Biochemist: The target is a haem-binding uptake Tiki superfamily ChaN domain-containing protein from Acidobacteriota.

Target sequence: MRKLAIVLILFISSFNYAQMSEENYKIFDSTGNPQTLDKVIEKIQSVDVVFLGEQHDDAVAHYLQEKIFRLAFEKYGSQRQLVLSMEMFERDVQVILDEYLIGLITEGRFLSDARPWGNYKTDYRPLVEFAKTNKIPVIASNAPRRYVNMVSRQGRDVLTKLSEQAKKWIAPLPYQPPSQAYAEKFLSLMGKSHPSENESVKAGMKRMLDAQTLWDATMAFSIAEVLKQAKTSKQEKKPLVIHLNGSFHSENGLGIPEHLTKYFSDAKYLVVTFRKEEDFNNFDKEKHENLGDFVILTNSKASRKE

Starting minibinder: MVSERLKRYPNTGEREILAFVASQAADEDEIDRIFDRVKTPEDLVEYAEENPDIVRAFLNGDISAETIARRLEE

Modelled complex:
């Protein structure tokens, strides 16, 4: 009875994992033609950077990010130097992350000092542990939120007041403004009503837009540094950067990809955009067209389950 | 309760941002403080300026409208 109950509990857990796998997503190209995961992995071969753009509470996206990362390493790791790059860690904690990755400090000390996101253990730990085991570099790519807060409150020019050390933790100043397309997308989401005539509100929207752009520019610069270092040192294995980010920062090829080409003009990249949908089986041109080179619709009902 | 407070913000974008912010609150006291703080469109802009990570999460669609509606009905 007890052994049978234990076996039944393990079987139920394994069944739920299988349901989260292949039944809970559909892959499309940029215009809605069905695609396979094998095709995604094939396309990774031809690029320097893969953007895996998630909604952060999407459990199916996290499952697929781990699967894509493992498959890319298994298939290309002998020919390419894989690098895991993450929005979820800020550049000023890179030293702590590196100390953990080489076994100098415990995971408990790493998590205490590196400001991990609340979902780290569930959603990102599997990828970081795989990277650690296989000696894959992990990049804390993002701008510290305290400096992004400075821009949001005071405007982008305030960053010139930072120390030289603090400036190393963000994109080189001045960082590029957002593209018109990125700005229009931002304003569309933030102001779904008639435009305000209030100059204070307009100025605030510009500061918030410039704050989001600091994150984009900084992540792009972090990725570009990896590519530049490998090129300058004539590294035998060409880098293959797998970047995890919130989909707003890479979807439509906007945000991070735009800044990347300004910091490393020869960079080739692939945009994979995950999108939670109640009806994840059917591509909707109005919603989904051109969100990425691949658009992966995920079962929103699966995201609510552990 | 939160849904009733949101009705004073007829702008859909403002309503969605406030619903998202309320969904991040740890308890009803924090919800009350947010709505006591944010009374005008200008107050909402100021709040968003102070909280760029919340704006990032909103832009990213990290919490669905369905999730917000369900929590509001509880």

Structural biologist: Every structure and outcome here is computed, with effects judged by comparing predicted interfaces rather than by measurement.

Biochemist: What do I17N, E42L and D62N do to the binder?

Structural biologist: Predicted affinity is lower. Originally, Ile17 packs against the target's Met190, Glu42 grazes its Asn198, and Asp62 hydrogen-bonds to its His56 backbone. Losing a hydrophobic partner for Met190 may hurt, but the variant has no reliable pose to inspect.

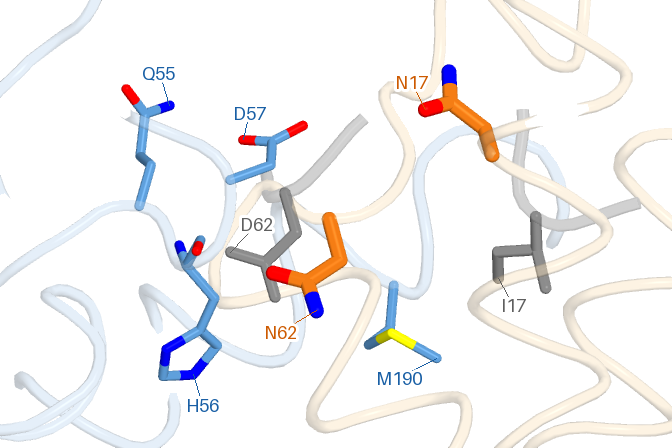
D62N and I17N near the target's His56, Asp57 and Met190, with old side chains gray, new ones orange and target residues blue. Dashes in these pictures mark polar contacts in a single prediction; the text follows the consensus of the predictions, so the two can differ.

Biochemist: And A48L with G61N?

Structural biologist: Predicted affinity is much higher, making this the running best. In helix 4, Leu48 packs on the target's Met208, which alanine hardly reached. In a loop, Asn61 rests against the target's Gln55, replacing glycine's backbone hydrogen bond. Fuller packing probably helps, though neither substitution can be credited alone.

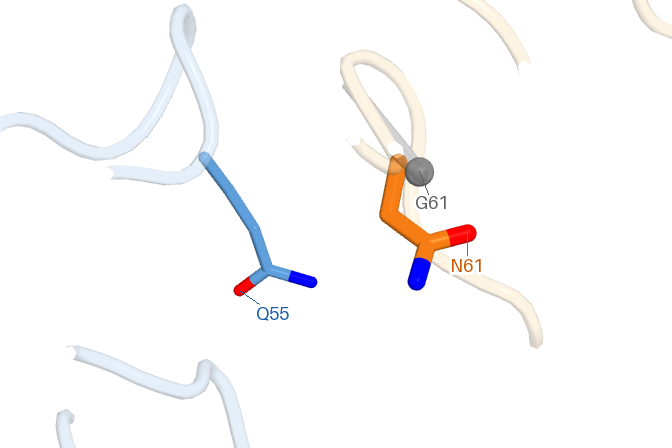
G61N beside the target's Gln55.

Biochemist: Building on that, what about L59Y, D62E and I63F?

Structural biologist: They give much lower predicted affinity. Leu59, in helix 5, nestles among the target's Phe186, Leu189, Met190, Gln212 and Phe248. Tyrosine adds a hydrogen bond to the Phe186 backbone but loses Gln212, and the binder's Val55 and Phe58 leave Met190, suggesting crowding. Glu62 gives up the bond to the target's His56, while Phe63 meets its Asp57.

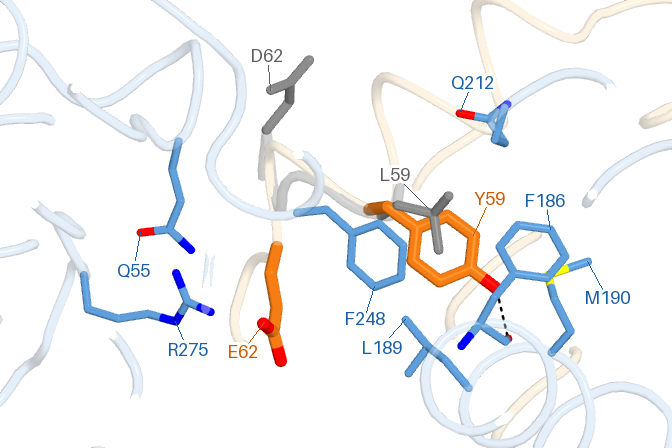
L59Y and D62E with the target's Gln55, Phe186, Leu189, Met190 and Phe248.

Biochemist: How about M1S and E14S?

Structural biologist: Predicted affinity is essentially unchanged, so neither is kept. Position 1 makes no lasting contact either way, and Ser14 settles against the target's Ser193, which glutamate only brushed. Both look peripheral.

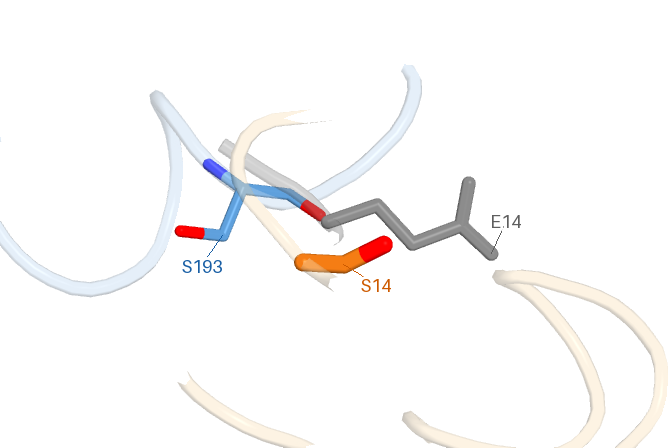
E14S beside the target's Ser193.

Biochemist: D53Q and N60F?

Structural biologist: Much lower predicted affinity. Gln53 still touches the target's Arg145 but cannot keep aspartate's salt bridge. Phe60 spreads over more of the target, including His249, yet loses asparagine's hydrogen bonds to the Ser247 and Phe248 backbone. Extra packing apparently cannot replace these polar pairings.

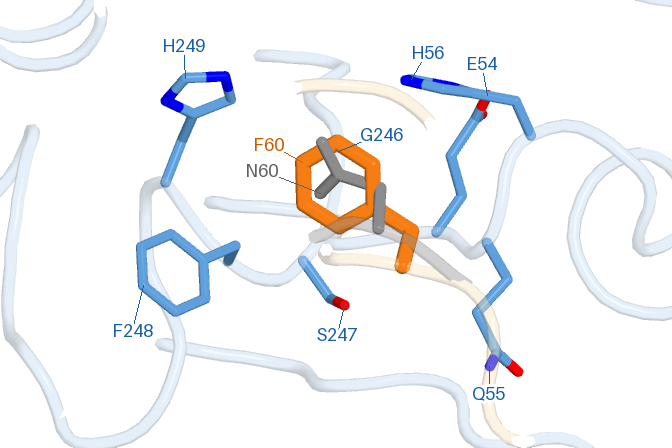
N60F among the target's Gln55, His56, Ser247, Phe248 and His249.

Biochemist: What happens with N61D, S64T and E66L?

Structural biologist: Predicted affinity falls. Asp61 loosens asparagine's packing on the target's Gln55 and puts a negative charge near its Asp57, a possible cost. Position 64 stays out of contact, and Leu66 removes a like-charge pairing with the target's Glu278 without gaining a partner.

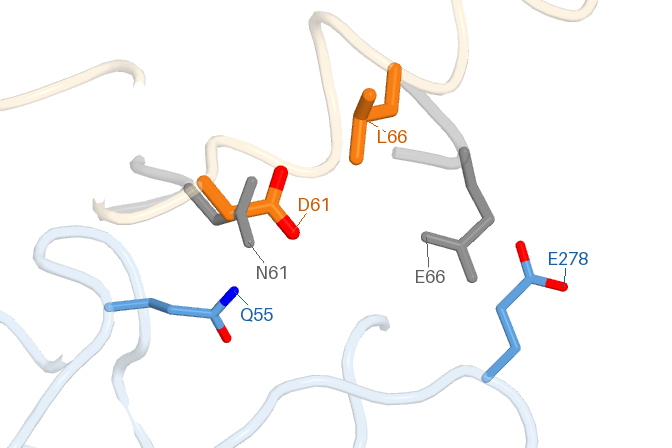
N61D and E66L with the target's Gln55 and Glu278.

Biochemist: And G13I with E16I, in helix 2?

Structural biologist: This pair also lowers predicted affinity. Ile13 packs on the target's Ser193, which glycine scarcely touched, but Ile16 forfeits glutamate's salt bridge to its Lys192. That loss may outweigh the added packing.

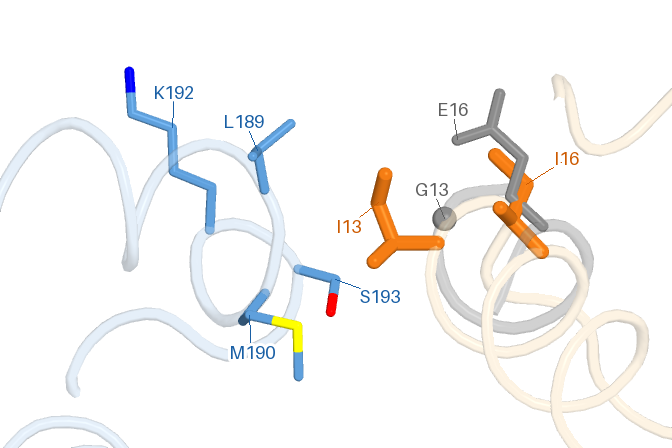
G13I and E16I near the target's Lys192 and Ser193.

Biochemist: What about E49K, D53L and R56Q?

Structural biologist: Predicted affinity is far lower, and the binder cannot be placed with confidence. The original residues form salt bridges with the target's Arg207, Arg145 and Glu87, respectively. Removing them together, while putting lysine near Arg207, plausibly spoils the charge match.

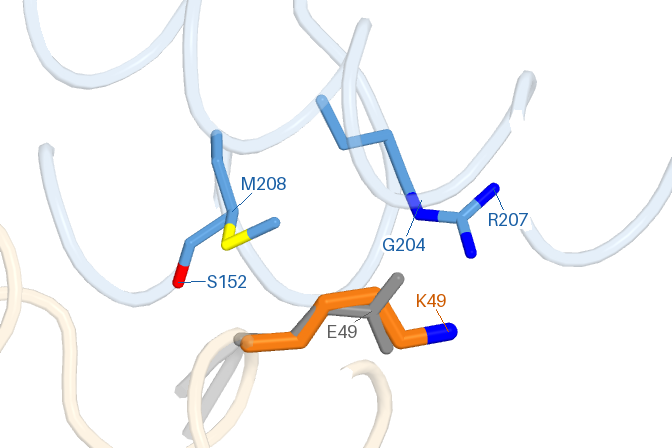
E49K near the target's Ser152, Gly204, Arg207 and Met208.

Biochemist: N11H, V55M and L59V?

Structural biologist: Again predicted affinity is far lower, with no trustworthy pose. Asn11 ordinarily lies against the target's Ser193, while Val55 and Leu59 share its Met190 and Gln212. Lengthening one side chain and shortening its neighbour may upset that fit.

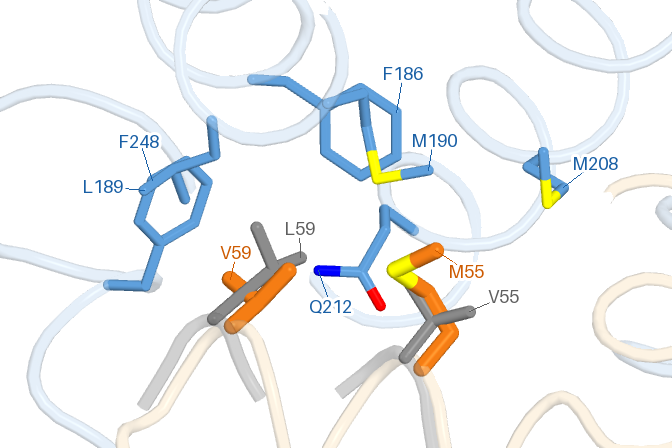
L59V and V55M near the target's Phe186, Met190, Gln212 and Phe248.

Biochemist: How do G13N, L59M and D62A fare?

Structural biologist: Predicted affinity holds about level, and the running best stays. Asn13 touches the target's Gly191. Flexible, hydrophobic Met59 keeps leucine's partners except Met190. Ala62 trades the bond to the target's His56 for a backbone bond to its Gln55, and the binder's Asn61 takes over the His56 bond, so aspartate seems dispensable.

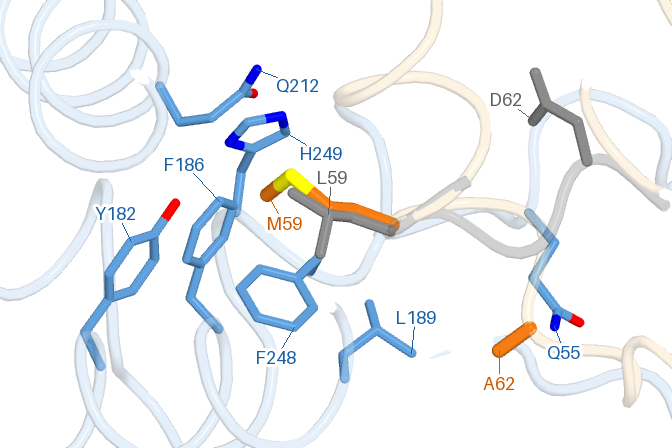
L59M and D62A with the target's Gln55, Phe186, Leu189 and Phe248.

Biochemist: And E50M with F58W?

Structural biologist: Predicted affinity drops sharply. Met50 retains the backbone hydrogen bond to the target's Asn149, but Trp58 only skims its Leu189 and Met190, where phenylalanine packed. The binder's Leu48, Val55 and Leu59 also lose contacts, so the larger ring may disturb the fit.

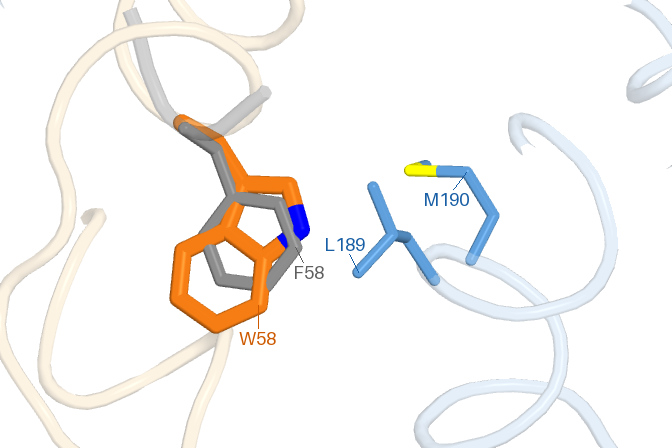
F58W beside the target's Leu189 and Met190.

Biochemist: What about V55A, D62A and I63E?

Structural biologist: There is little change in predicted affinity, and none is carried forward. Ala55 largely withdraws from the target's Met190 and Gln212, and Ala62 loses the bond to its His56. Glu63, where isoleucine had no steady partner, forms a salt bridge with the target's Lys276, although near its Asp57. Gains and losses may cancel.

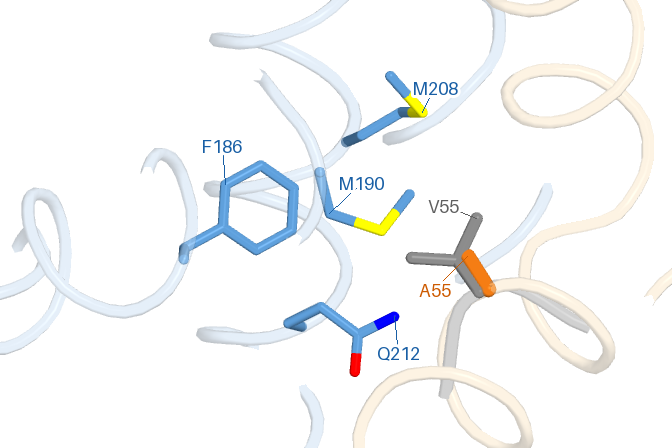
V55A near the target's Met190 and Gln212.

Biochemist: R56G, L59S and N60H?

Structural biologist: Predicted affinity is much lower, and no dependable pose emerges. These replace the side chains that pair with the target's Glu87, fill its Phe186 pocket and bond to its Ser247 and Phe248 backbone. Glycine may also destabilize helix 5.

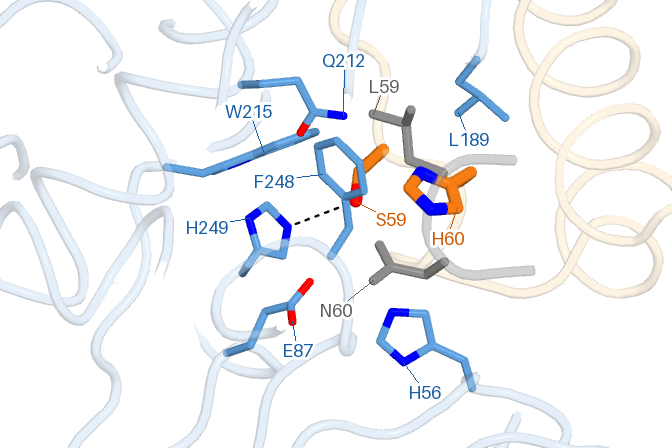
N60H and L59S near the target's His56, Leu189, Gln212 and Phe248.

Biochemist: And P41S with P52W?

Structural biologist: These bring far lower predicted affinity, with the placement again uncertain. Pro41 normally touches the target's His194, while Pro52 fits against its Val148, Asn149, Ser152 and Trp215. Tryptophan may be too large for that niche.

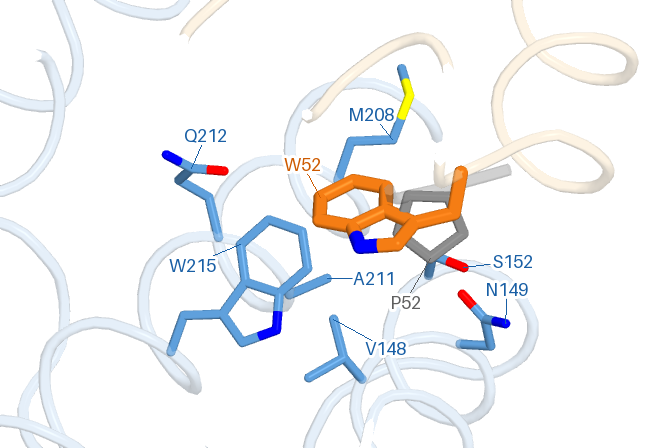
P52W among the target's Val148, Asn149, Ser152 and Trp215.

Biochemist: What do G13L, E49V and I63E do?

Structural biologist: Predicted affinity is higher, and this becomes the running best. Leu13 reaches the target's Leu189 and Met190 as well as Ser193, which isoleucine there did not. Val49 surrenders the salt bridge to the target's Arg207, keeps the backbone bond to Ser152, and adds packing on Arg153 and Met208. Glu63 has no stable contact here. Added hydrophobic contact is the likely benefit, though its source is not isolated.

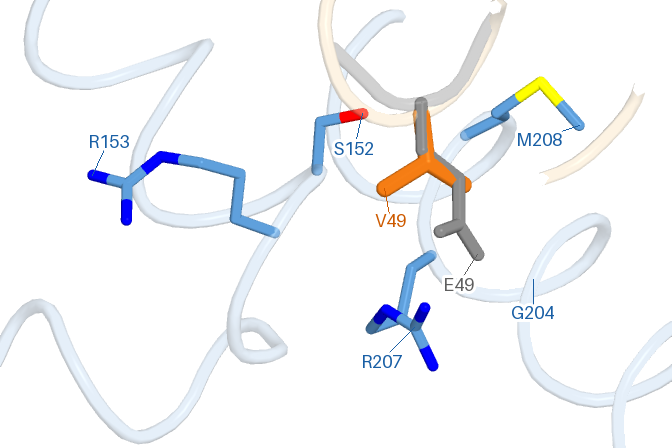
E49V among the target's Ser152, Arg153, Arg207 and Met208.

Biochemist: From there, what about P41L, E42T and R56W?

Structural biologist: Predicted affinity is much lower. Leu41 keeps contact with the target's His194, but Thr42 loses glutamate's hydrogen bond to its Asn198. Trp56 packs widely and hydrogen-bonds to the target's Glu87 and His249, yet cannot form arginine's salt bridge. The binder's Asn60 also loses its bond to the target's Ser247. Bulk seems a poor substitute for charge.

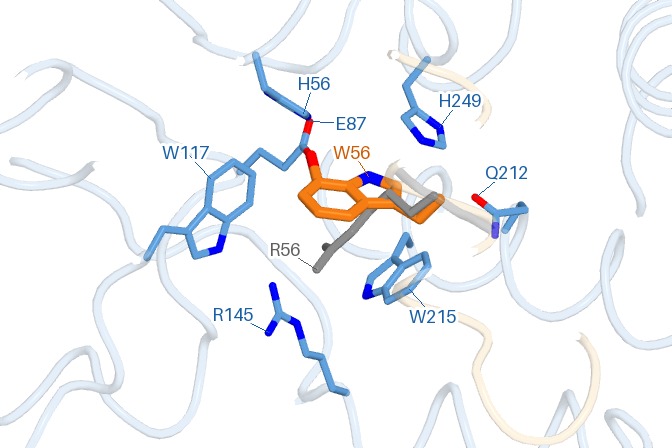
R56W among the target's Glu87, Trp117, Trp215 and His249.

Biochemist: Which design is best overall?

Structural biologist: The one carrying G13L, A48L, E49V, G61N and I63E. Its predicted affinity is far higher than the starting design's, and its interface is confidently modelled.

Final sequence: MVSERLKRYPNTLEREILAFVASQAADEDEIDRIFDRVKTPEDLVEYLVENPDIVRAFLNNDESAETIARRLEE

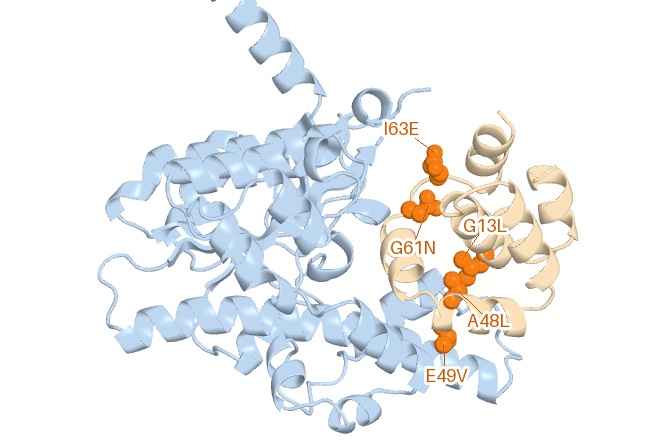
The final complex, with the target pale blue, the binder pale orange and side chains that differ from the start as orange spheres.

Biochemist: So what does this target want from a binder?

Structural biologist: The predictions favor medium-sized hydrophobic side chains on its nonpolar patches: binder Leu13, Ile17, Phe58 and Leu59 around the target's Met190, and Leu48 and Val49 on its Met208. Methionine appears tolerable at binder position 59, as does alanine at 55 or 62.

They also favor compact Pro52 against the target's Trp215, positive Arg56 for its Glu87, and hydrogen-bonding Asn60 for its Ser247. Acidic residues at binder positions 16 and 53 look worth keeping. Avoid larger aromatics at 52, 56, 58, 59 and 60, and stripping several salt bridges together. Because substitutions came in groups, each single-position preference remains an inference.